# Side-chain substitutions in a nanobody against a HicB antitoxin

The target was a type II toxin-antitoxin system HicB family antitoxin from a Chloroflexota bacterium.

Target sequence: MSEQFDHYSVVIQWSVPDNVYIARVPELPGCETHGSTYEEAIQRIQEVIELWIDASKEWGKPIAAPRVLLAS

Starting nanobody, numbered sequentially along the chain: QVQLVESGGGLVQAGGSLRLSCGASGTGATELLSGWYRQASGKQRELVASINSEGSTNYADSVKGRFTISRDNAKNTVYLQMNSLKPEDTAVYYCKALYRESGFLFAYWGQGTQVTVSS

Predicted starting complex, target first:
């Protein structure tokens, strides 16, 4: 059974020098994109995550699990 | 901004061959990964083949030895040569690519092209 590859964290921050919102995935170093709005940034990062995961599976590269909040 | 356009799909008899093309247009972006994906009716989408910017390729086990991915940098086009086609290869084939522009990643995909293999 394959690992669950959804529920990844996304951090969105405004970049002053680039004048855009940067979306990045802390669990997946290098997996980042940007958009002119929060909505565009979140849409684009989801598309990038999908391709990153699919490619990594086929190449046998390790894929970090999502860091989810656990119940206390 | 990059646009991807697939072509070359169609109806073919089992044992036949097709060559899919994925033409890319746009400026200012570096292709890192290009891949062909397929989705048969009622099934999950799967990666079929990929090629990176250095020309290294990877294939799903179900197509190894039968399919070949290649790239023509002069035409900004990625090809999938599909030989020895089987009815199980019937699916919509999508070209998807990961590009880098100014240090950021962008994923693009086309509308898909139908491949139907009849027995």
């Amino acid at each position: 059974m394959s690992e669950q590859f959804d529920h990844y964290s996304v951090v969105i921050q405004w970049s002053v020098p680039d004048n855009v919102y940067i979306a990045r995935v802390p669990e997946l170093p290098g997996c980042e994109t940007h958009g002119s709005t929060y909505e565009e940034a979140i849409q684009r990062i989801q598309e990038v995550i999908e391709l990153w995961i699919d490619a990594s599976k086929e190449w046998g590269k390790p894929i970090a699990a999502p860091r989810v909040l656990l119940a206390s | 901004q990059v646009q991807l356009v697939e072509s070359g799909g169609g109806l073919v008899q089992a044992g036949g061959s097709l060559r899919l093309s994925c033409g890319a247009s746009g400026t200012g972006a570096t292709e890192l990964l290009s891949g062909w994906y397929r989705q048969a009716s009622g099934k999950q989408r799967e990666l079929v083949a990929s090629i990176n910017s250095e020309g290294s390729t990877n294939y799903a086990d179900s197509v190894k030895g039968r399919f070949t991915i290649s790239r023509d940098n002069a035409k900004n086009t990625v090809y999938l040569q599909m030989n020895s086609l089987k009815p199980e290869d019937t699916a919509v084939y999508y070209c998807k690519a990961l590009y880098r522009e100014s240090g950021f990643l962008f994923a693009y995909w086309g509308q898909g092209t139908q491949v139907t293999v009849s027995s």

All structures and effects on binding described here came from computational prediction, and none was measured.

## 1. L98->V

The first candidate shortened L98, a residue in the binder's CDR3 loop that rested against the target's helical residues V48 and L51. It was predicted to bind more weakly than the starting design. No reliable binding pose emerged. Valine is hydrophobic too, but it branches close to the backbone and may have lacked the reach to cover this patch.

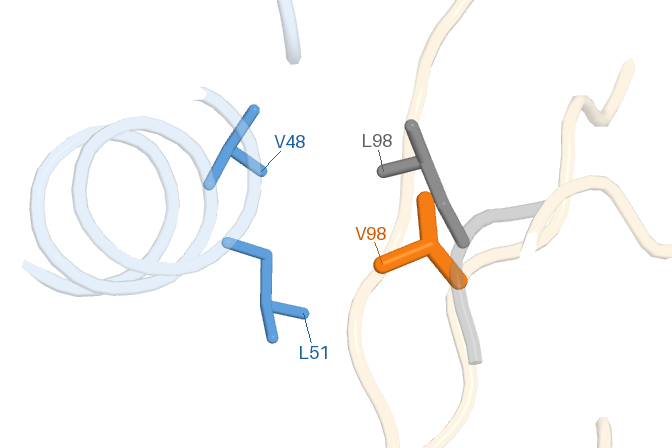
The L98->V substitution beside target V48 and L51, with the old side chain gray, the new one orange and target residues blue, as in all the close-ups. Throughout, dashed lines are the polar contacts of just the one model drawn; the text follows the consensus of the predictions, so the two can differ.

## 2. L98->E

The same leucine, in contact with target V48 and L51, became a negatively charged glutamate. This substitution was predicted to destabilize the complex, and the binder's placement became uncertain. Burying a carboxylate costs it its surrounding water, and these hydrocarbon side chains probably offered nothing in return.

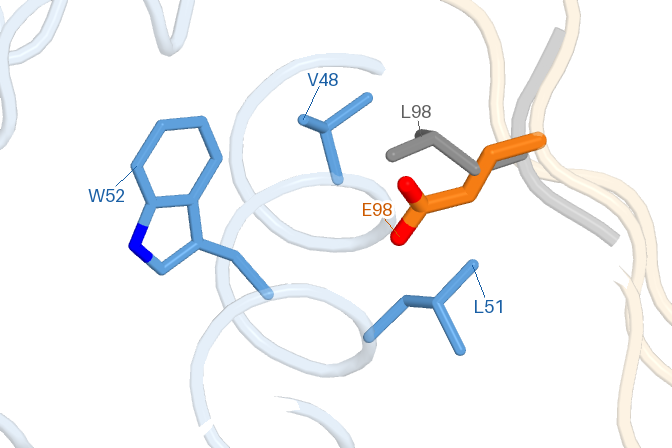
L98->E laid onto the earlier design's pose, with target V48, L51 and W52.

## 3. L104 in place of F104

F104->L removed an aromatic ring from CDR3. That ring had lain across I22, E32, T33 and H34, all on the target's strands. The modelled interface deteriorated, leaving no dependable pose. A broad, flat ring likely covered this surface in a way that the smaller, branched leucine could not.

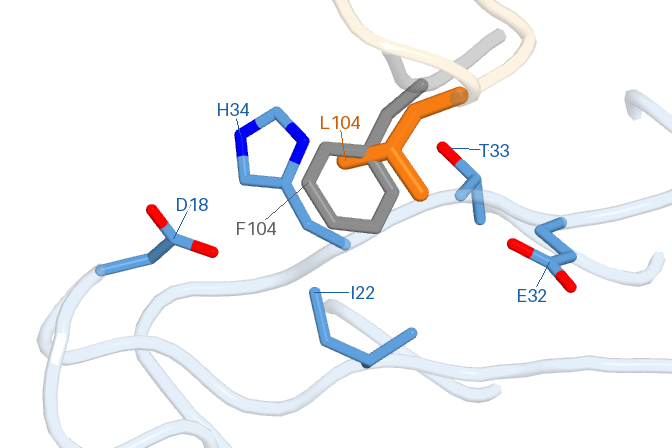
F104->L with target D18, I22, E32, T33 and H34.

## 4. L98->M

Methionine, which is unbranched and flexible, replaced the binder's leucine next to target V48 and L51. The candidate ranked worse than the starting design and could not be placed with confidence. The contacts did not explain why, since methionine generally suits a nonpolar patch. The result spoke only for this substitution in this particular sequence.

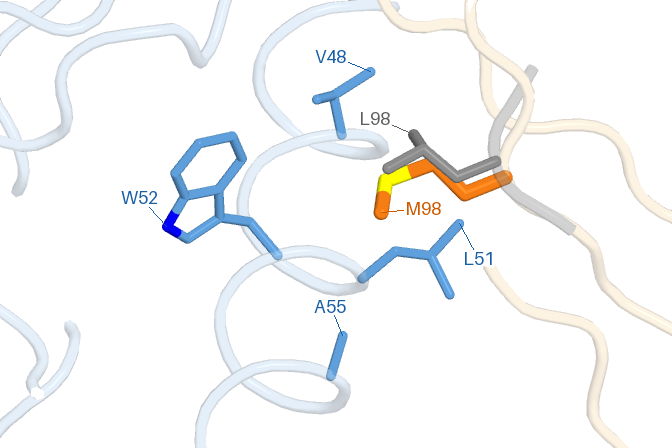
L98->M with target V48, L51, W52 and A55.

## 5. L98->Y

This candidate put a tyrosine ring where the binder's leucine had met target V48 and L51. Weaker binding was predicted, and the pose was unresolved. The rigid ring may have been too bulky to sit against the helix, and its hydroxyl would have needed a polar partner.

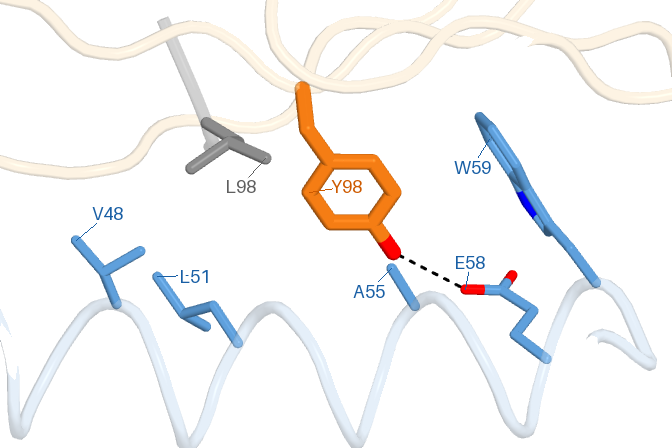
L98->Y with target V48, L51, A55, E58 and W59.

## 6. L105->N

L105 in CDR3 had played a double role. Its backbone hydrogen-bonded to the backbone of target E32 and also to T33, while its side chain nestled against V48 and W52. Replacing it with asparagine was predicted to destabilize the complex. No trustworthy pose remained. Asparagine could in principle make the same backbone bonds, so the likelier problem was a polar amide in a hydrophobic site. The starting design remained the working design.

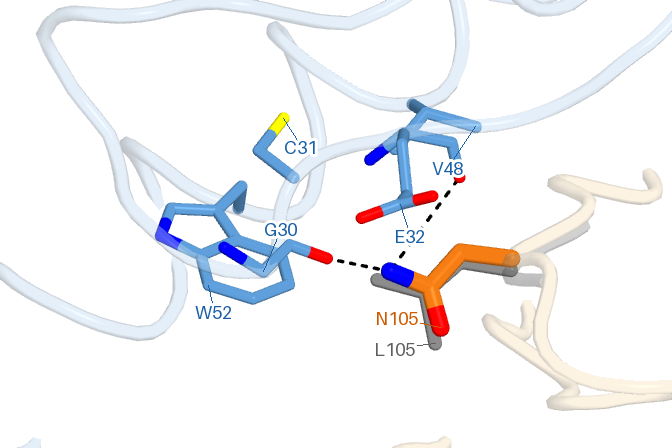
L105->N with target G30, C31, E32, V48 and W52.

## 7. S50->R

In CDR2, the small S50 had formed a hydrogen bond with target W59. With a long, positively charged arginine in its place, the binder was predicted to bind more tightly, and this candidate became the working design.

R50 lay against target D54 and formed a salt bridge with it. Elsewhere in the binder, L33 in CDR1 gained contact with D54, while framework residue L47 lost contact with target E58. Arginine probably helped by bringing a positive charge within reach of this acidic stretch of helix.

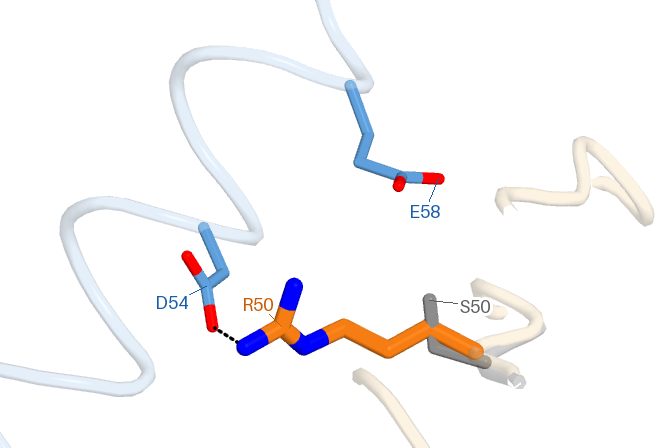
S50->R with target D54 and E58, the old binder laid onto the new pose.

## 8. L98->D

In the working design, which now carried R50, L98 still touched target V48 and L51. Changing it to aspartate made the modelled interface deteriorate sharply, with no credible pose. Aspartate presumably combined the drawbacks suspected for valine and glutamate: short reach and a charge facing a nonpolar surface.

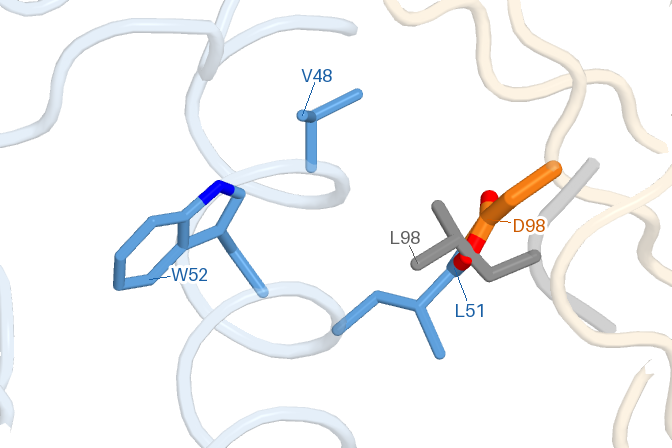
L98->D with target V48, L51 and W52.

## 9. L98->V

Valine again replaced the binder's leucine beside target V48 and L51, this time in the presence of R50. The candidate ranked far worse than the working design, and its position on the target was uncertain. Getting the same direction of effect in both sequences supported the idea that valine was too short here.

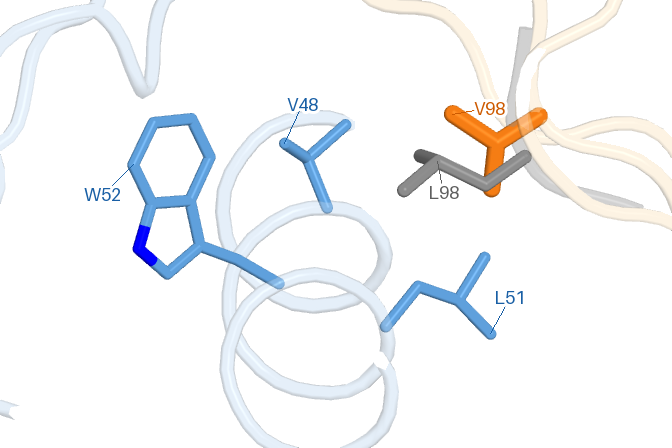
L98->V with target V48, L51 and W52.

## 10. S56->Y

S56 in CDR2 had only grazed target E58. Exchanging it for the much larger tyrosine was predicted to weaken binding. Y56 found no persistent partner on the target, and the binder's L33 lost its contact with D54. The ring seemed to add bulk without adding interface, perhaps nudging the neighbouring loop, although the contacts did not establish a cause.

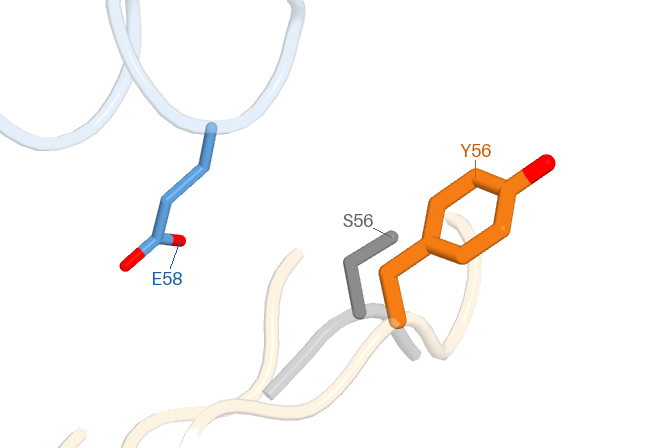
S56->Y with target E58.

## 11. L98->F

Phenylalanine offered a purely hydrophobic ring in place of the leucine touching target V48 and L51. It was predicted to destabilize the complex greatly, and the binder had no well-defined pose. Because phenylalanine lacks tyrosine's hydroxyl, the two results together pointed to the size or rigidity of the ring as the likely difficulty.

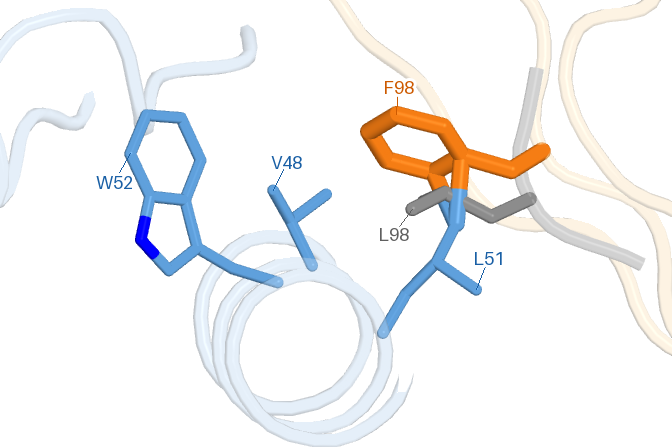
L98->F with target V48, L51 and W52.

## 12. A107->N

The methyl group of A107 in CDR3 sat against E47 on the target's helix. With asparagine there, the candidate was predicted to bind much more weakly. No reliable pose was found. Although E47 is charged, its side chain has a nonpolar stem and its neighbours include V48 and L51, so an amide may have been poorly accommodated.

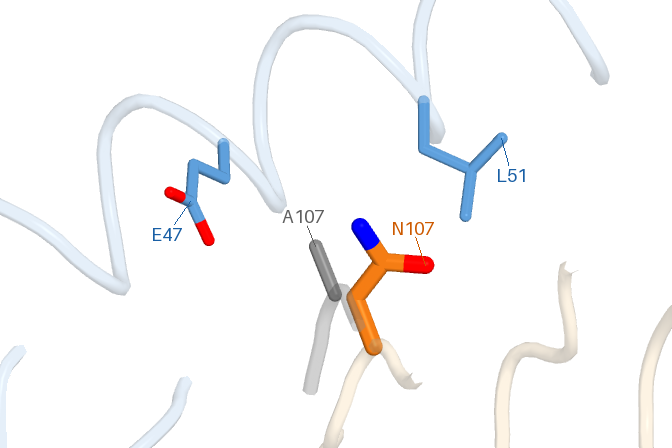
A107->N with target E47 and L51.

## 13. A107->Q

Glutamine, a longer and more flexible amide, replaced the same alanine beside target E47. This candidate ranked far worse than the working design and also lacked a dependable pose. The extra reach evidently brought no rescue, suggesting that the site disfavoured polar groups, side chains this long, or both.

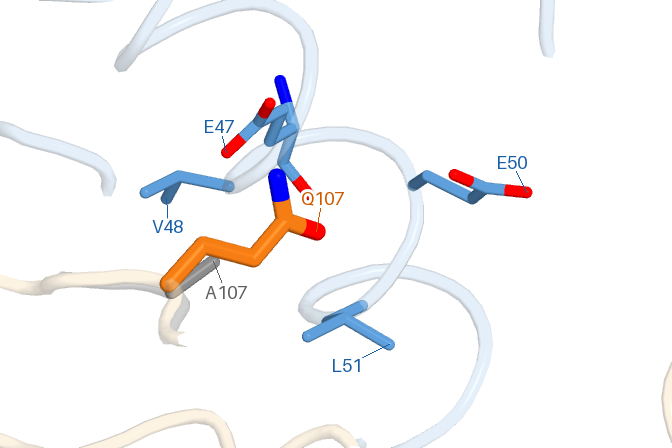
A107->Q laid onto the earlier design's pose, with target E47, V48, E50 and L51.

## 14. L98->M

Methionine was again substituted for the leucine against target V48 and L51, now with R50 in the binder. The modelled interface improved greatly, and the working design went forward with both R50 and M98.

M98 kept contact with V48 and L51. The binder's L33 moved from target D54 to W59, its N58 gained contact with target E58, and its A107 drew back from E47. A flexible hydrophobic chain may have let the binder settle into a better position. Since the same substitution had ranked worse in candidate 4, its benefit depended on R50, though the contacts did not reveal how the two were coupled.

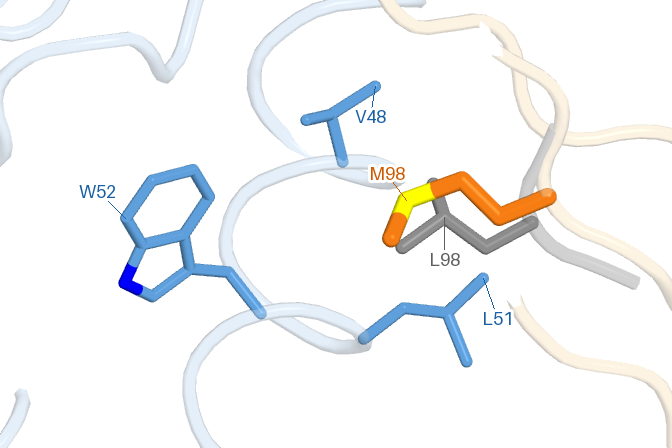
L98->M with target V48, L51 and W52.

## 15. A107->V

By this point the binder's A107 only brushed target E47, V48 and L51. Enlarging it to valine was predicted to stabilize the complex, and the substitution joined the working design.

V107 made close contact with E47 and V48, while the binder's M98 gave up V48 and its K96 lost contact with target L51. Valine probably filled a small gap with nonpolar surface. That reading fitted the earlier amide results, but those candidates had carried L98, so the comparison was not exact.

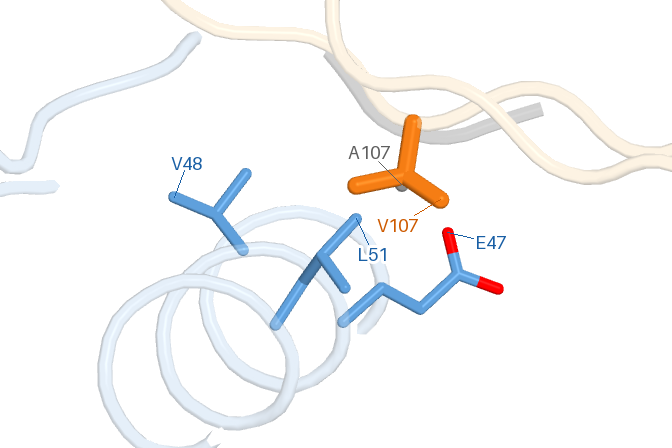
A107->V with target E47, V48 and L51.

## 16. S102->R

S102 in CDR3 had no lasting contact with the target. With arginine in its place, the candidate ranked about the same, and the working design kept its serine. R102 did not engage the target either. An added positive charge apparently did little without an acidic partner in reach.

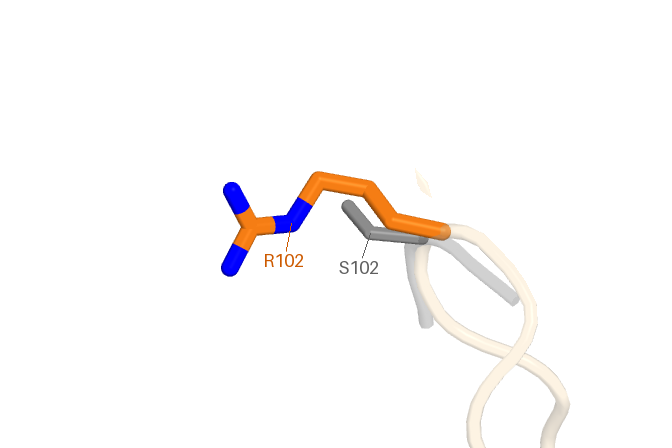
S102->R, with no target residue close enough to be drawn.

## The final design and what this target favours

The best design was candidate 15, carrying S50->R, L98->M and A107->V. It ranked far better than the starting nanobody, and its interface was predicted with confidence.

Final sequence: QVQLVESGGGLVQAGGSLRLSCGASGTGATELLSGWYRQASGKQRELVARINSEGSTNYADSVKGRFTISRDNAKNTVYLQMNSLKPEDTAVYYCKAMYRESGFLFVYWGQGTQVTVSS

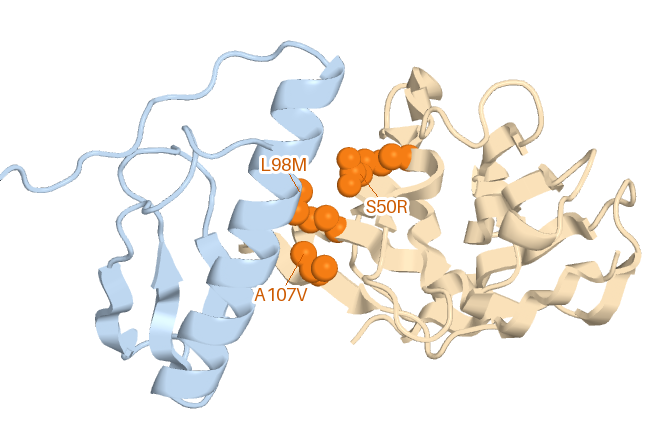
The whole final complex, with the target pale blue, the binder pale orange and the side chains that differ from the start as orange spheres.

The predictions favoured a largely hydrophobic CDR3 spanning the target's strands and helix. The binder's F104 covered target I22 and E32 to H34, and its L105 combined backbone hydrogen bonds to E32 and T33 with side-chain contact to V48 and W52. They favoured keeping the ring at 104 and the nonpolar chain at 105, though only one alternative was tried at each. The binder's F106, which touched target H34 and R44, was never varied.

Along the helix, fit seemed to matter as much as hydrophobicity. Binder position 98, against target L51, favoured methionine when R50 was present and leucine when it was not. Position 107, against target E47 and V48, favoured the compact, nonpolar valine.

Farther along, the predictions favoured arginine at binder position 50, facing the target's acidic residues. Its salt bridge had shifted from D54 to E58 in the final model, so access to the acidic patch may have mattered more than one specific pairing. Around it, the binder's N58 hydrogen-bonded to target E58, and its L33, N52 and S56 joined R50 in surrounding target W59.

The predictions argued against acidic, aromatic or short branched side chains at binder position 98, leucine at 104, amides at 105 or 107, and tyrosine at 56. They gave no reward for a charge at 102, away from the target's surface.